Reshaping a minibinder against a fungal ADF-H domain

We begin with a helical minibinder of 83 residues, resting against an ADF-H domain-containing protein from Sordariomycetes.

The target sequence is: MQPATKEIRLSGHMAVVVQVDALEAMKALAAEEGGPGLVMLNVDSLTETIGLVPSNPCPLSISELRQTISTNEPRFTFYRFEHEHAGHKSSPFLFFFTCPAPSGVQAIRSRMLYPLMKRAAIEIAEQECGLVAEKRFEVEHPTELTENLVLEELYPSEDVQNVTKPAWGGVA

The starting binder is: SKEEKERELEEIAEELPFARRFVELLQRFDFEERRKFVRAAIQELREYREKGDDEDDDDFSPEEMRQFLYLLEIYLALLEEEQ

In silico complex, binder last:
Amino acid sequence: MQPATKEIRLSGHMAVVVQVDALEAMKALAAEEGGPGLVMLNVDSLTETIGLVPSNPCPLSISELRQTISTNEPRFTFYRFEHEHAGHKSSPFLFFFTCPAPSGVQAIRSRMLYPLMKRAAIEIAEQECGLVAEKRFEVEHPTELTENLVLEELYPSEDVQNVTKPAWGGVA
Amino acid sequence: SKEEKERELEEIAEELPFARRFVELLQRFDFEERRKFVRAAIQELREYREKGDDEDDDDFSPEEMRQFLYLLEIYLALLEEEQ
Repeated sequence: MQPATKEIRLSGHMAVVVQVDALEAMKALAAEEGGPGLVMLNVDSLTETIGLVPSNPCPLSISELRQTISTNEPRFTFYRFEHEHAGHKSSPFLFFFTCPAPSGVQAIRSRMLYPLMKRAAIEIAEQECGLVAEKRFEVEHPTELTENLVLEELYPSEDVQNVTKPAWGGVA
Repeated sequence: SKEEKERELEEIAEELPFARRFVELLQRFDFEERRKFVRAAIQELREYREKGDDEDDDDFSPEEMRQFLYLLEIYLALLEEEQ
């Protein structure tokens, strides 16, 4: 029996199918304030449906988040990043797209599908759930996600003027 | 010719449902993003074929992979002709 799904029409005349529990999880994340929060999504390569990856204990830091994200399968991750910077607390929503190279012969369809579904996942979160990521990150392997990478994107150095962004973690 | 490329693309898309869906998803993107995604996909397929692992790949048959690669090459050519 398939999970309950909903077809959502997006900009550009595209319709995307999403599991209802994924929508509910994103709405719940958007509605809560304070503290860390996590919603992790996948895409079924056969049905091209955006689904919810089963909940894990919510990571308290980028370091714990990195350890939570699959090293074998692609993921779209929304994370409420509670932190303090220069005496100010904030909890922005961050988006991470991770697409690790699988070992051995693996599902090429999945690796090609996820990048095309990334914008859909972001639009669904915003349009249907009120979940707006302040910064977006894209890396191949979760180990590339470090707290310094995230903080540099959130708080660029005054002397850098963003002349060169890191190739990883830059949201293009 | 442009008309011949469009016909060939449609023929492959009718025969290979994943290719049809991939092209449909690309319609959401502007020229630069379509070009980027298609070039990345072509590179990935070529690298996979160069490894010689096609007999172990349960995602695509060798013929499906050749058809999909050819479709992507046609799609890219059509994009560049429009710009």

All the structures and binding outcomes here are computer predictions, not measurements.

The binder sits mainly over the target helix that runs from I108 to E123. In the middle, binder residues F22, L25, F29, F37, L45 and F68 cover a hydrophobic strip around the target's M112 and L116. Toward one end, the binder's F18, Y48, D59 and F60 gather around target I108 and R109. Salt bridges line the edges.

Each step edits the binder, starting from the best design so far, which we call the template.

Our first step is R21A+D53L, and predicted binding is reduced. Binder R21 forms a salt bridge with target E48, while D53 lies in a loop with no lasting contact. The variant cannot be placed reliably on the target, so we reason from the template. Alanine has neither the charge nor the reach of arginine, making the lost bridge the likelier cause.

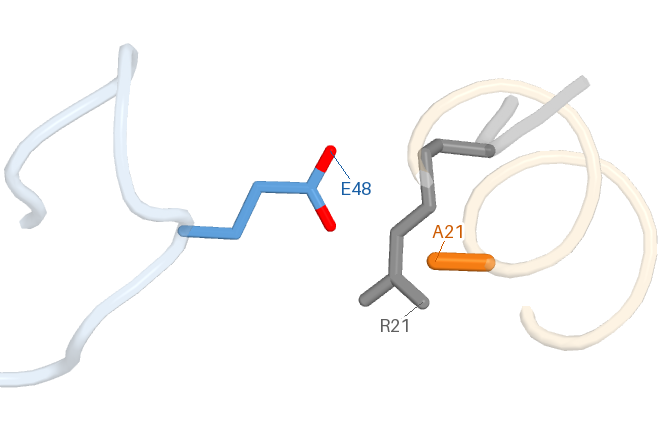
R21A beside target E48, with the old side chain in gray, the new one in orange and the target in blue. Only one of the repeated predictions is pictured each time, with dashes for its possible hydrogen bonds; the text goes by what most predictions agree on, which may be fewer bonds.

Next comes F18I+L45F, which reduces predicted binding. In the template, F18 lies against target R109 and L45 against target M112. No dependable complex emerges, but we can suspect shape: one site loses a flat ring, while the other must make room for one.

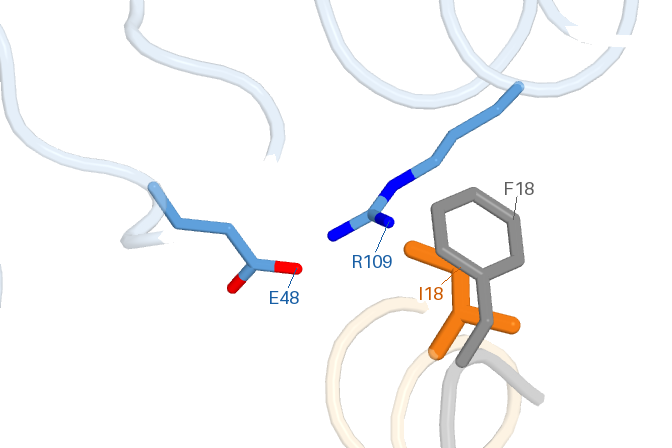
F18I with target residues E48 and R109.

With F18Y+L26I, predicted binding is reduced. Tyrosine keeps the ring that meets target R109 and adds a hydroxyl, and binder L26 only grazes target L116. Both edits look mild, yet the binder's position becomes uncertain, and the old contacts do not explain why.

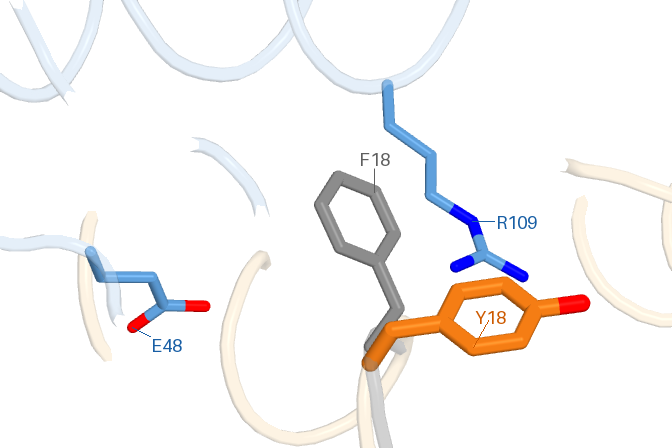
F18Y, overlaid on the template's pose, near target E48 and R109.

Now take F18E+D56W. Predicted binding is reduced. Glutamate might in principle pair with target R109, and tryptophan might enlarge the faint contact between binder D56 and target V105, but no clear pose supports either idea. Perhaps opposite charge is a poor substitute for a ring lying against the arginine.

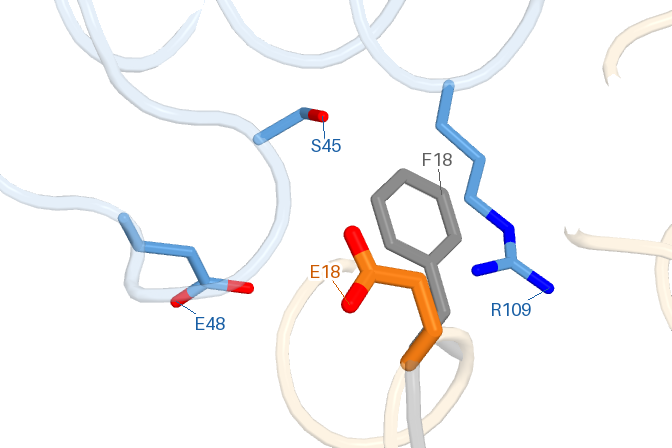
F18E, superimposed on the template's pose, with target S45, E48 and R109.

The pair E33T+L45S leaves predicted binding greatly reduced. Threonine cannot keep binder E33's salt bridge to target R119, and serine offers little of the greasy surface that L45 presents to target M112. The variant has no convincing placement, plausibly because two separate supports go at once.

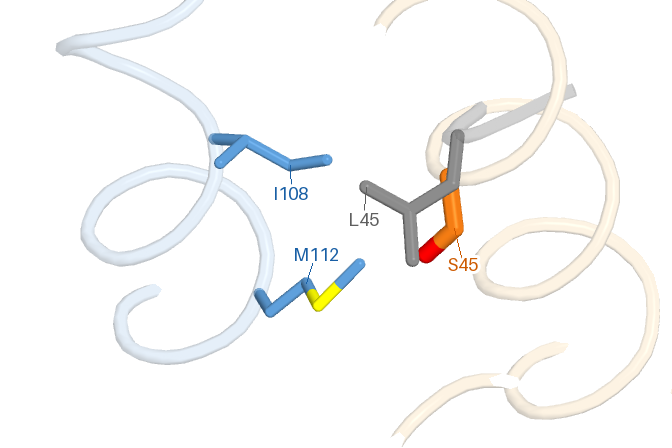
L45S with target residues I108 and M112.

We turn to F18Q, and predicted binding is reduced. Here the loss belongs to a single edit. Although the new geometry is uncertain, we can infer that a flexible, polar amide serves less well than phenylalanine beside target R109.

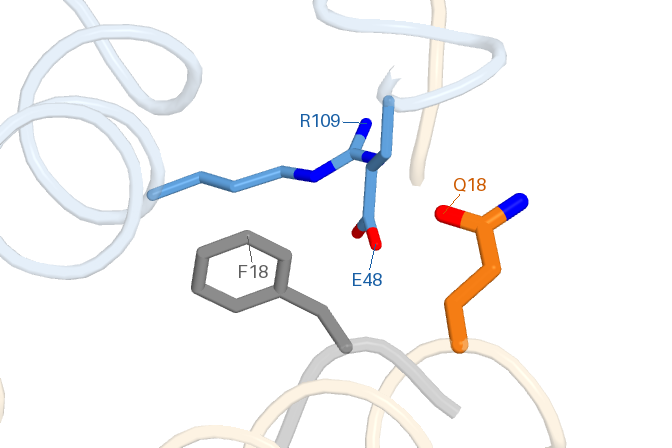
F18Q near the target's E48 and R109.

For L25V+L45I, predicted binding is sharply reduced. Binder L25 nestles among target M14, L116 and M117, and L45 meets target M112. Both replacements are hydrophobic, but they branch closer to the backbone, and valine is also shorter. With no trustworthy pose to inspect, our best guess is that this surface needs reach and shape as well as greasiness.

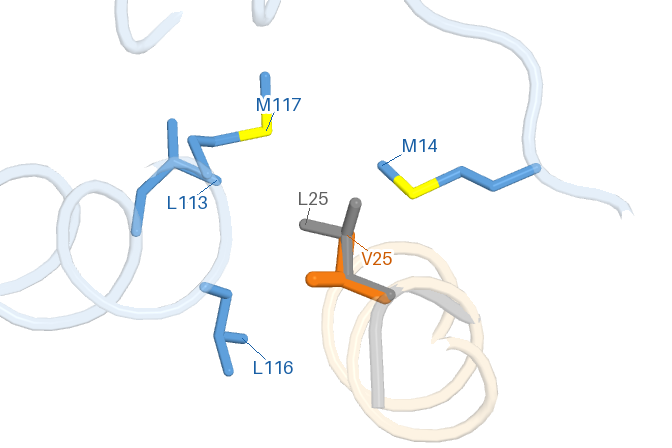
L25V, laid onto the template's pose, among target M14, L113, L116 and M117.

What about L26E+R28W? Predicted binding is reduced, and the docking is unresolved. Binder R28 rests on target M14 and A120 and pairs with target E123, a salt bridge that tryptophan cannot make. The other edit puts a charge near hydrophobic target L116. Either could be responsible.

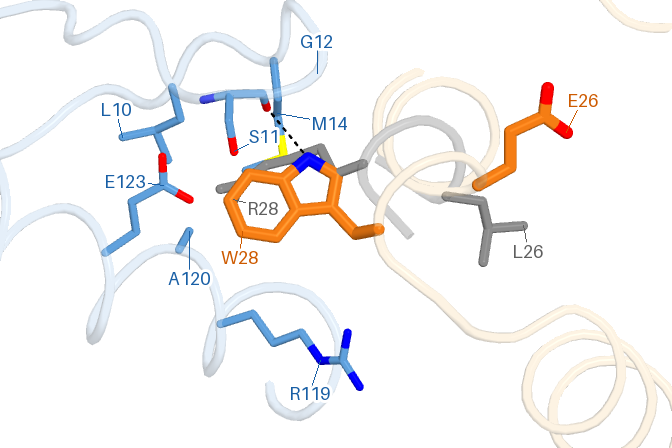
R28W and L26E, with target residues including M14, R119, A120 and E123.

The next step, D57E+F68Y, greatly reduces predicted binding. Binder D57 only brushes target Q106 and I108, whereas F68 presses against target M112. A hydroxyl can be costly in a hydrophobic cluster, so suspicion falls on F68Y, though two edits and an unreliable structure cannot settle it.

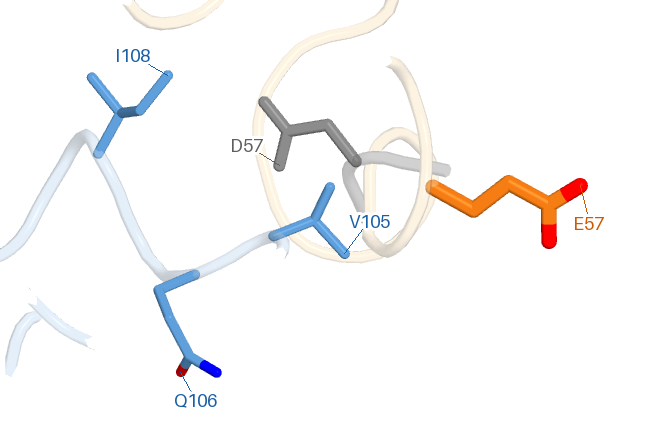
D57E, overlaid on the template's pose, beside target V105, Q106 and I108.

With F18W+K36W, we find predicted binding reduced. Binder K36 has no regular partner on the target, which points toward the larger ring beside target R109. The complex is too uncertain to show how that ring sits.

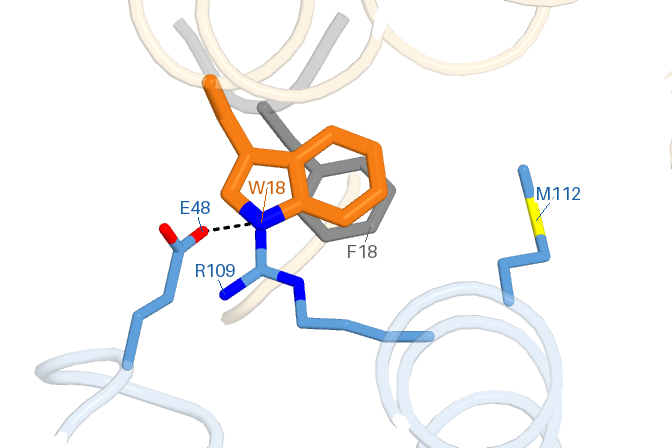
F18W with target E48, R109 and M112.

Then we take F18W alone. Predicted binding is reduced, again without a well-defined pose, so this edit is enough to cause a loss. Being aromatic is apparently insufficient next to target R109, and phenylalanine's particular size and shape seem to matter.

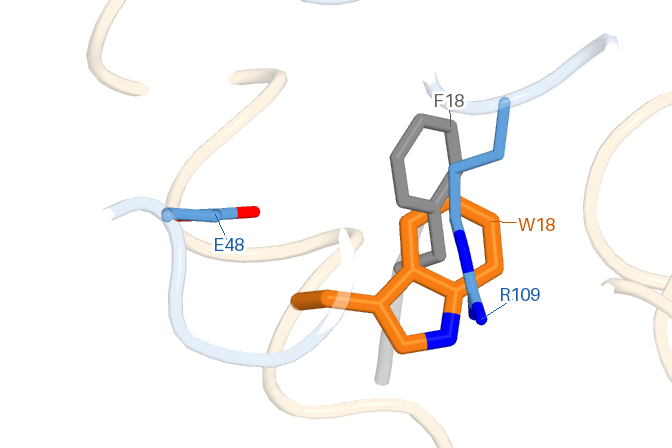
F18W beside target E48 and R109.

Next is F29Y, and predicted binding is improved. The ring at this binder loop position still lies against target L116 and R119, and the tyrosine now forms a hydrogen bond to the backbone of L116. Elsewhere, binder L45 picks up a contact with target I108. The gain probably comes from adding a polar anchor while preserving the packing. F29Y goes into the template.

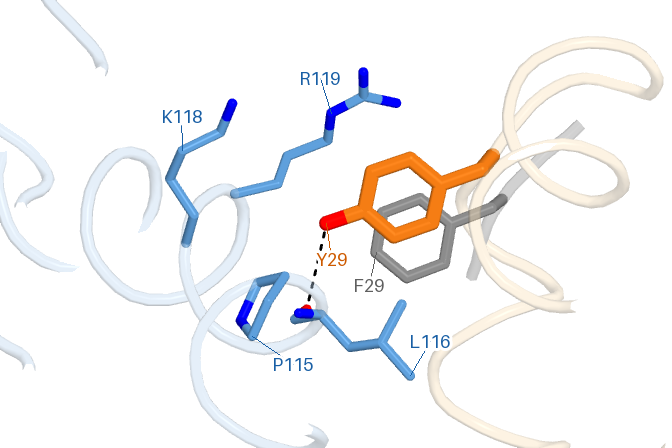
F29Y with target P115, L116, K118 and R119.

On that background, E44I+D59S improves predicted binding. Binder position 44 gives up its salt bridge with target R111, but isoleucine still touches that arginine and also reaches target M112. Binder D59 had packed against and hydrogen bonded with target R109, which serine hardly meets.

The neighboring binder residue D58 moves in, hydrogen bonding to target S45, contacting target A107 and using its own backbone to bond to R109. Binder L45 loses its contact with target I108. Better cover of M112 or the rearranged loop could explain the gain, and both edits carry forward.

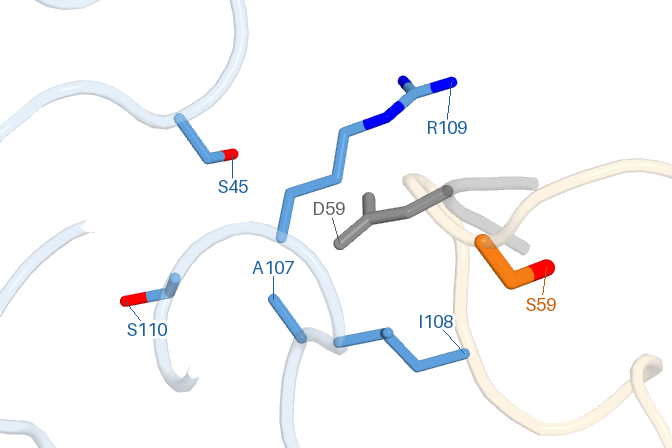
D59S with target S45 and the stretch from A107 to S110.

Now consider L26S+Y48S. Predicted binding is greatly improved. Binder L26, which in this template rests against target L116, becomes a serine that scarcely reaches it. At position 48, serine keeps the contact with target I108 despite being much smaller than tyrosine.

The new bonds appear elsewhere. Binder Y29 adds hydrogen bonds to the backbone of target P115 and R119, and binder D58 trades the bond from its own backbone for one to the backbone of target R109. Removing bulk may let the binder settle more snugly, though we cannot divide the credit. Both serines join the template.

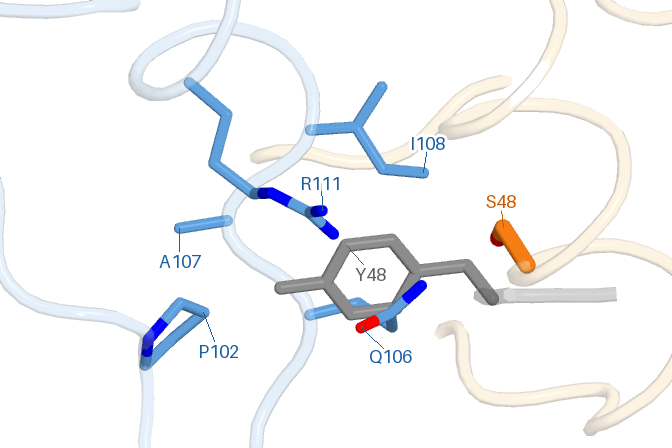
Y48S with target residues including A107, I108 and R111.

The single edit A41T reduces predicted binding. Threonine touches target M112, as alanine did, but binder F22, I44 and L45 all lose contact with that methionine, while only F60 gains it. The larger, branched side chain seems to act as a wedge, holding its neighbors away. We keep alanine.

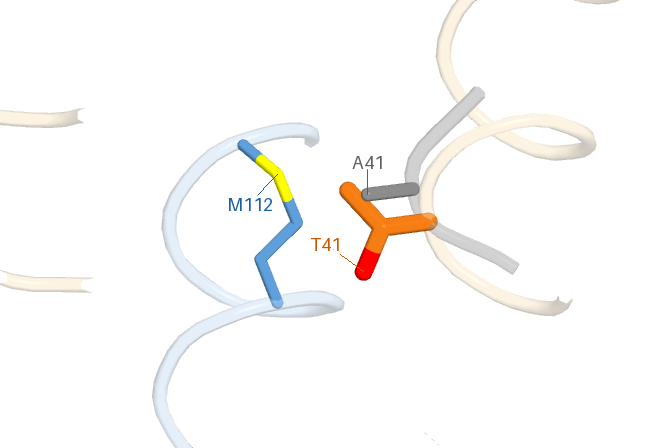
A41T next to target M112.

After F37L+D58P, predicted binding is essentially unchanged. Leucine holds on to target P115 but no longer reaches L116. Proline gives up all of binder D58's steady contacts, including hydrogen bonds to target S45 and the backbone of I108 and R109. Meanwhile binder Y29 gains a bond to the backbone of target K118, and binder S59 settles against target R109, which may compensate. The template stays as it is.

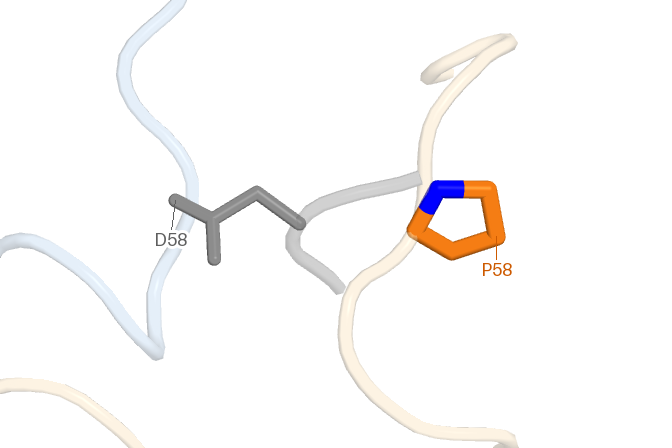
D58P, with the earlier binder laid onto the new pose and no target residue near enough to draw.

With F37L by itself, predicted binding is also about unchanged. Leucine again keeps target P115 and loses L116, and binder D58 lets go of target R109 and the I108 backbone. These particular contacts therefore appear dispensable. The edit is not kept.

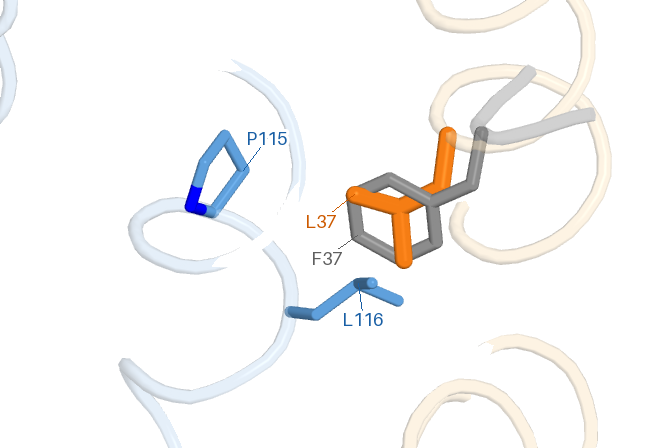
F37L beside target P115 and L116.

We come to Y29F+F68K, where predicted binding is greatly reduced and no credible pose remains. Phenylalanine lacks the hydroxyl that binder Y29 offers to the target backbone, and lysine puts a charge where binder F68 covered target M112. The first edit undoes an earlier gain and the second likely disturbs the hydrophobic center, so both may contribute.

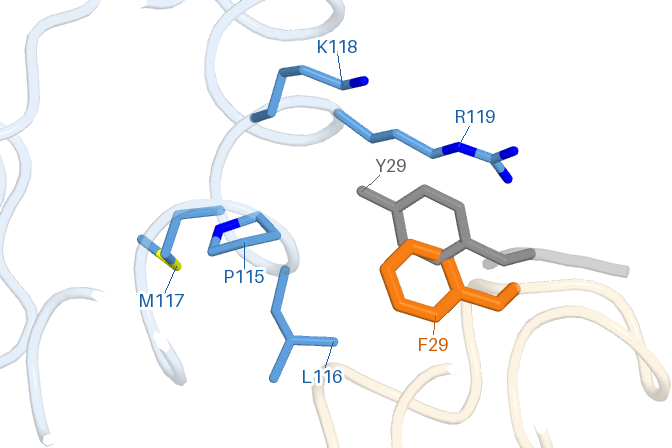
Y29F with target residues P115 through R119.

The best design overall carries L26S+F29Y+E44I+Y48S+D59S, and its predicted binding is greatly improved over the start, with a confidently modelled interface.

Its sequence is: SKEEKERELEEIAEELPFARRFVELSQRYDFEERRKFVRAAIQILRESREKGDDEDDDSFSPEEMRQFLYLLEIYLALLEEEQ

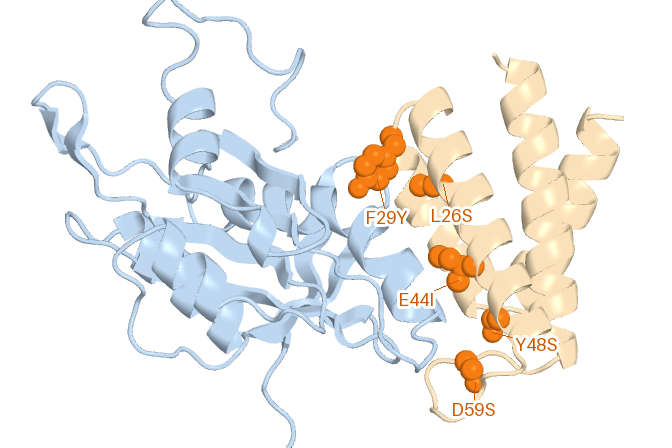
The whole final complex, with the target in pale blue, the binder in pale orange and the side chains that differ from the start as orange spheres.

So what does this target want? The predictions favor a closely fitted hydrophobic surface over its M112 and L116. In the best design, binder F18, F22, A41, I44, L45 and F68 surround the methionine, while F22, L25, Y29 and F37 cover the leucine. Single edits give the clearest lessons: phenylalanine at binder position 18 against target R109, tyrosine at 29 to bond with the target backbone, and a small alanine at 41. Position 37 accepts leucine as well as phenylalanine.

Paired edits suggest, less directly, keeping leucines at binder positions 25 and 45, and arginines at 21 and 28 opposite target E48 and E123. They also favor isoleucine at 44 and small serines at 26, 48 and 59. What the predictions discourage is adding bulk at 41, replacing the ring at 18, removing the salt bridges to the target's glutamates, or bringing polar groups to 45 and 68, where the binder closes around target M112.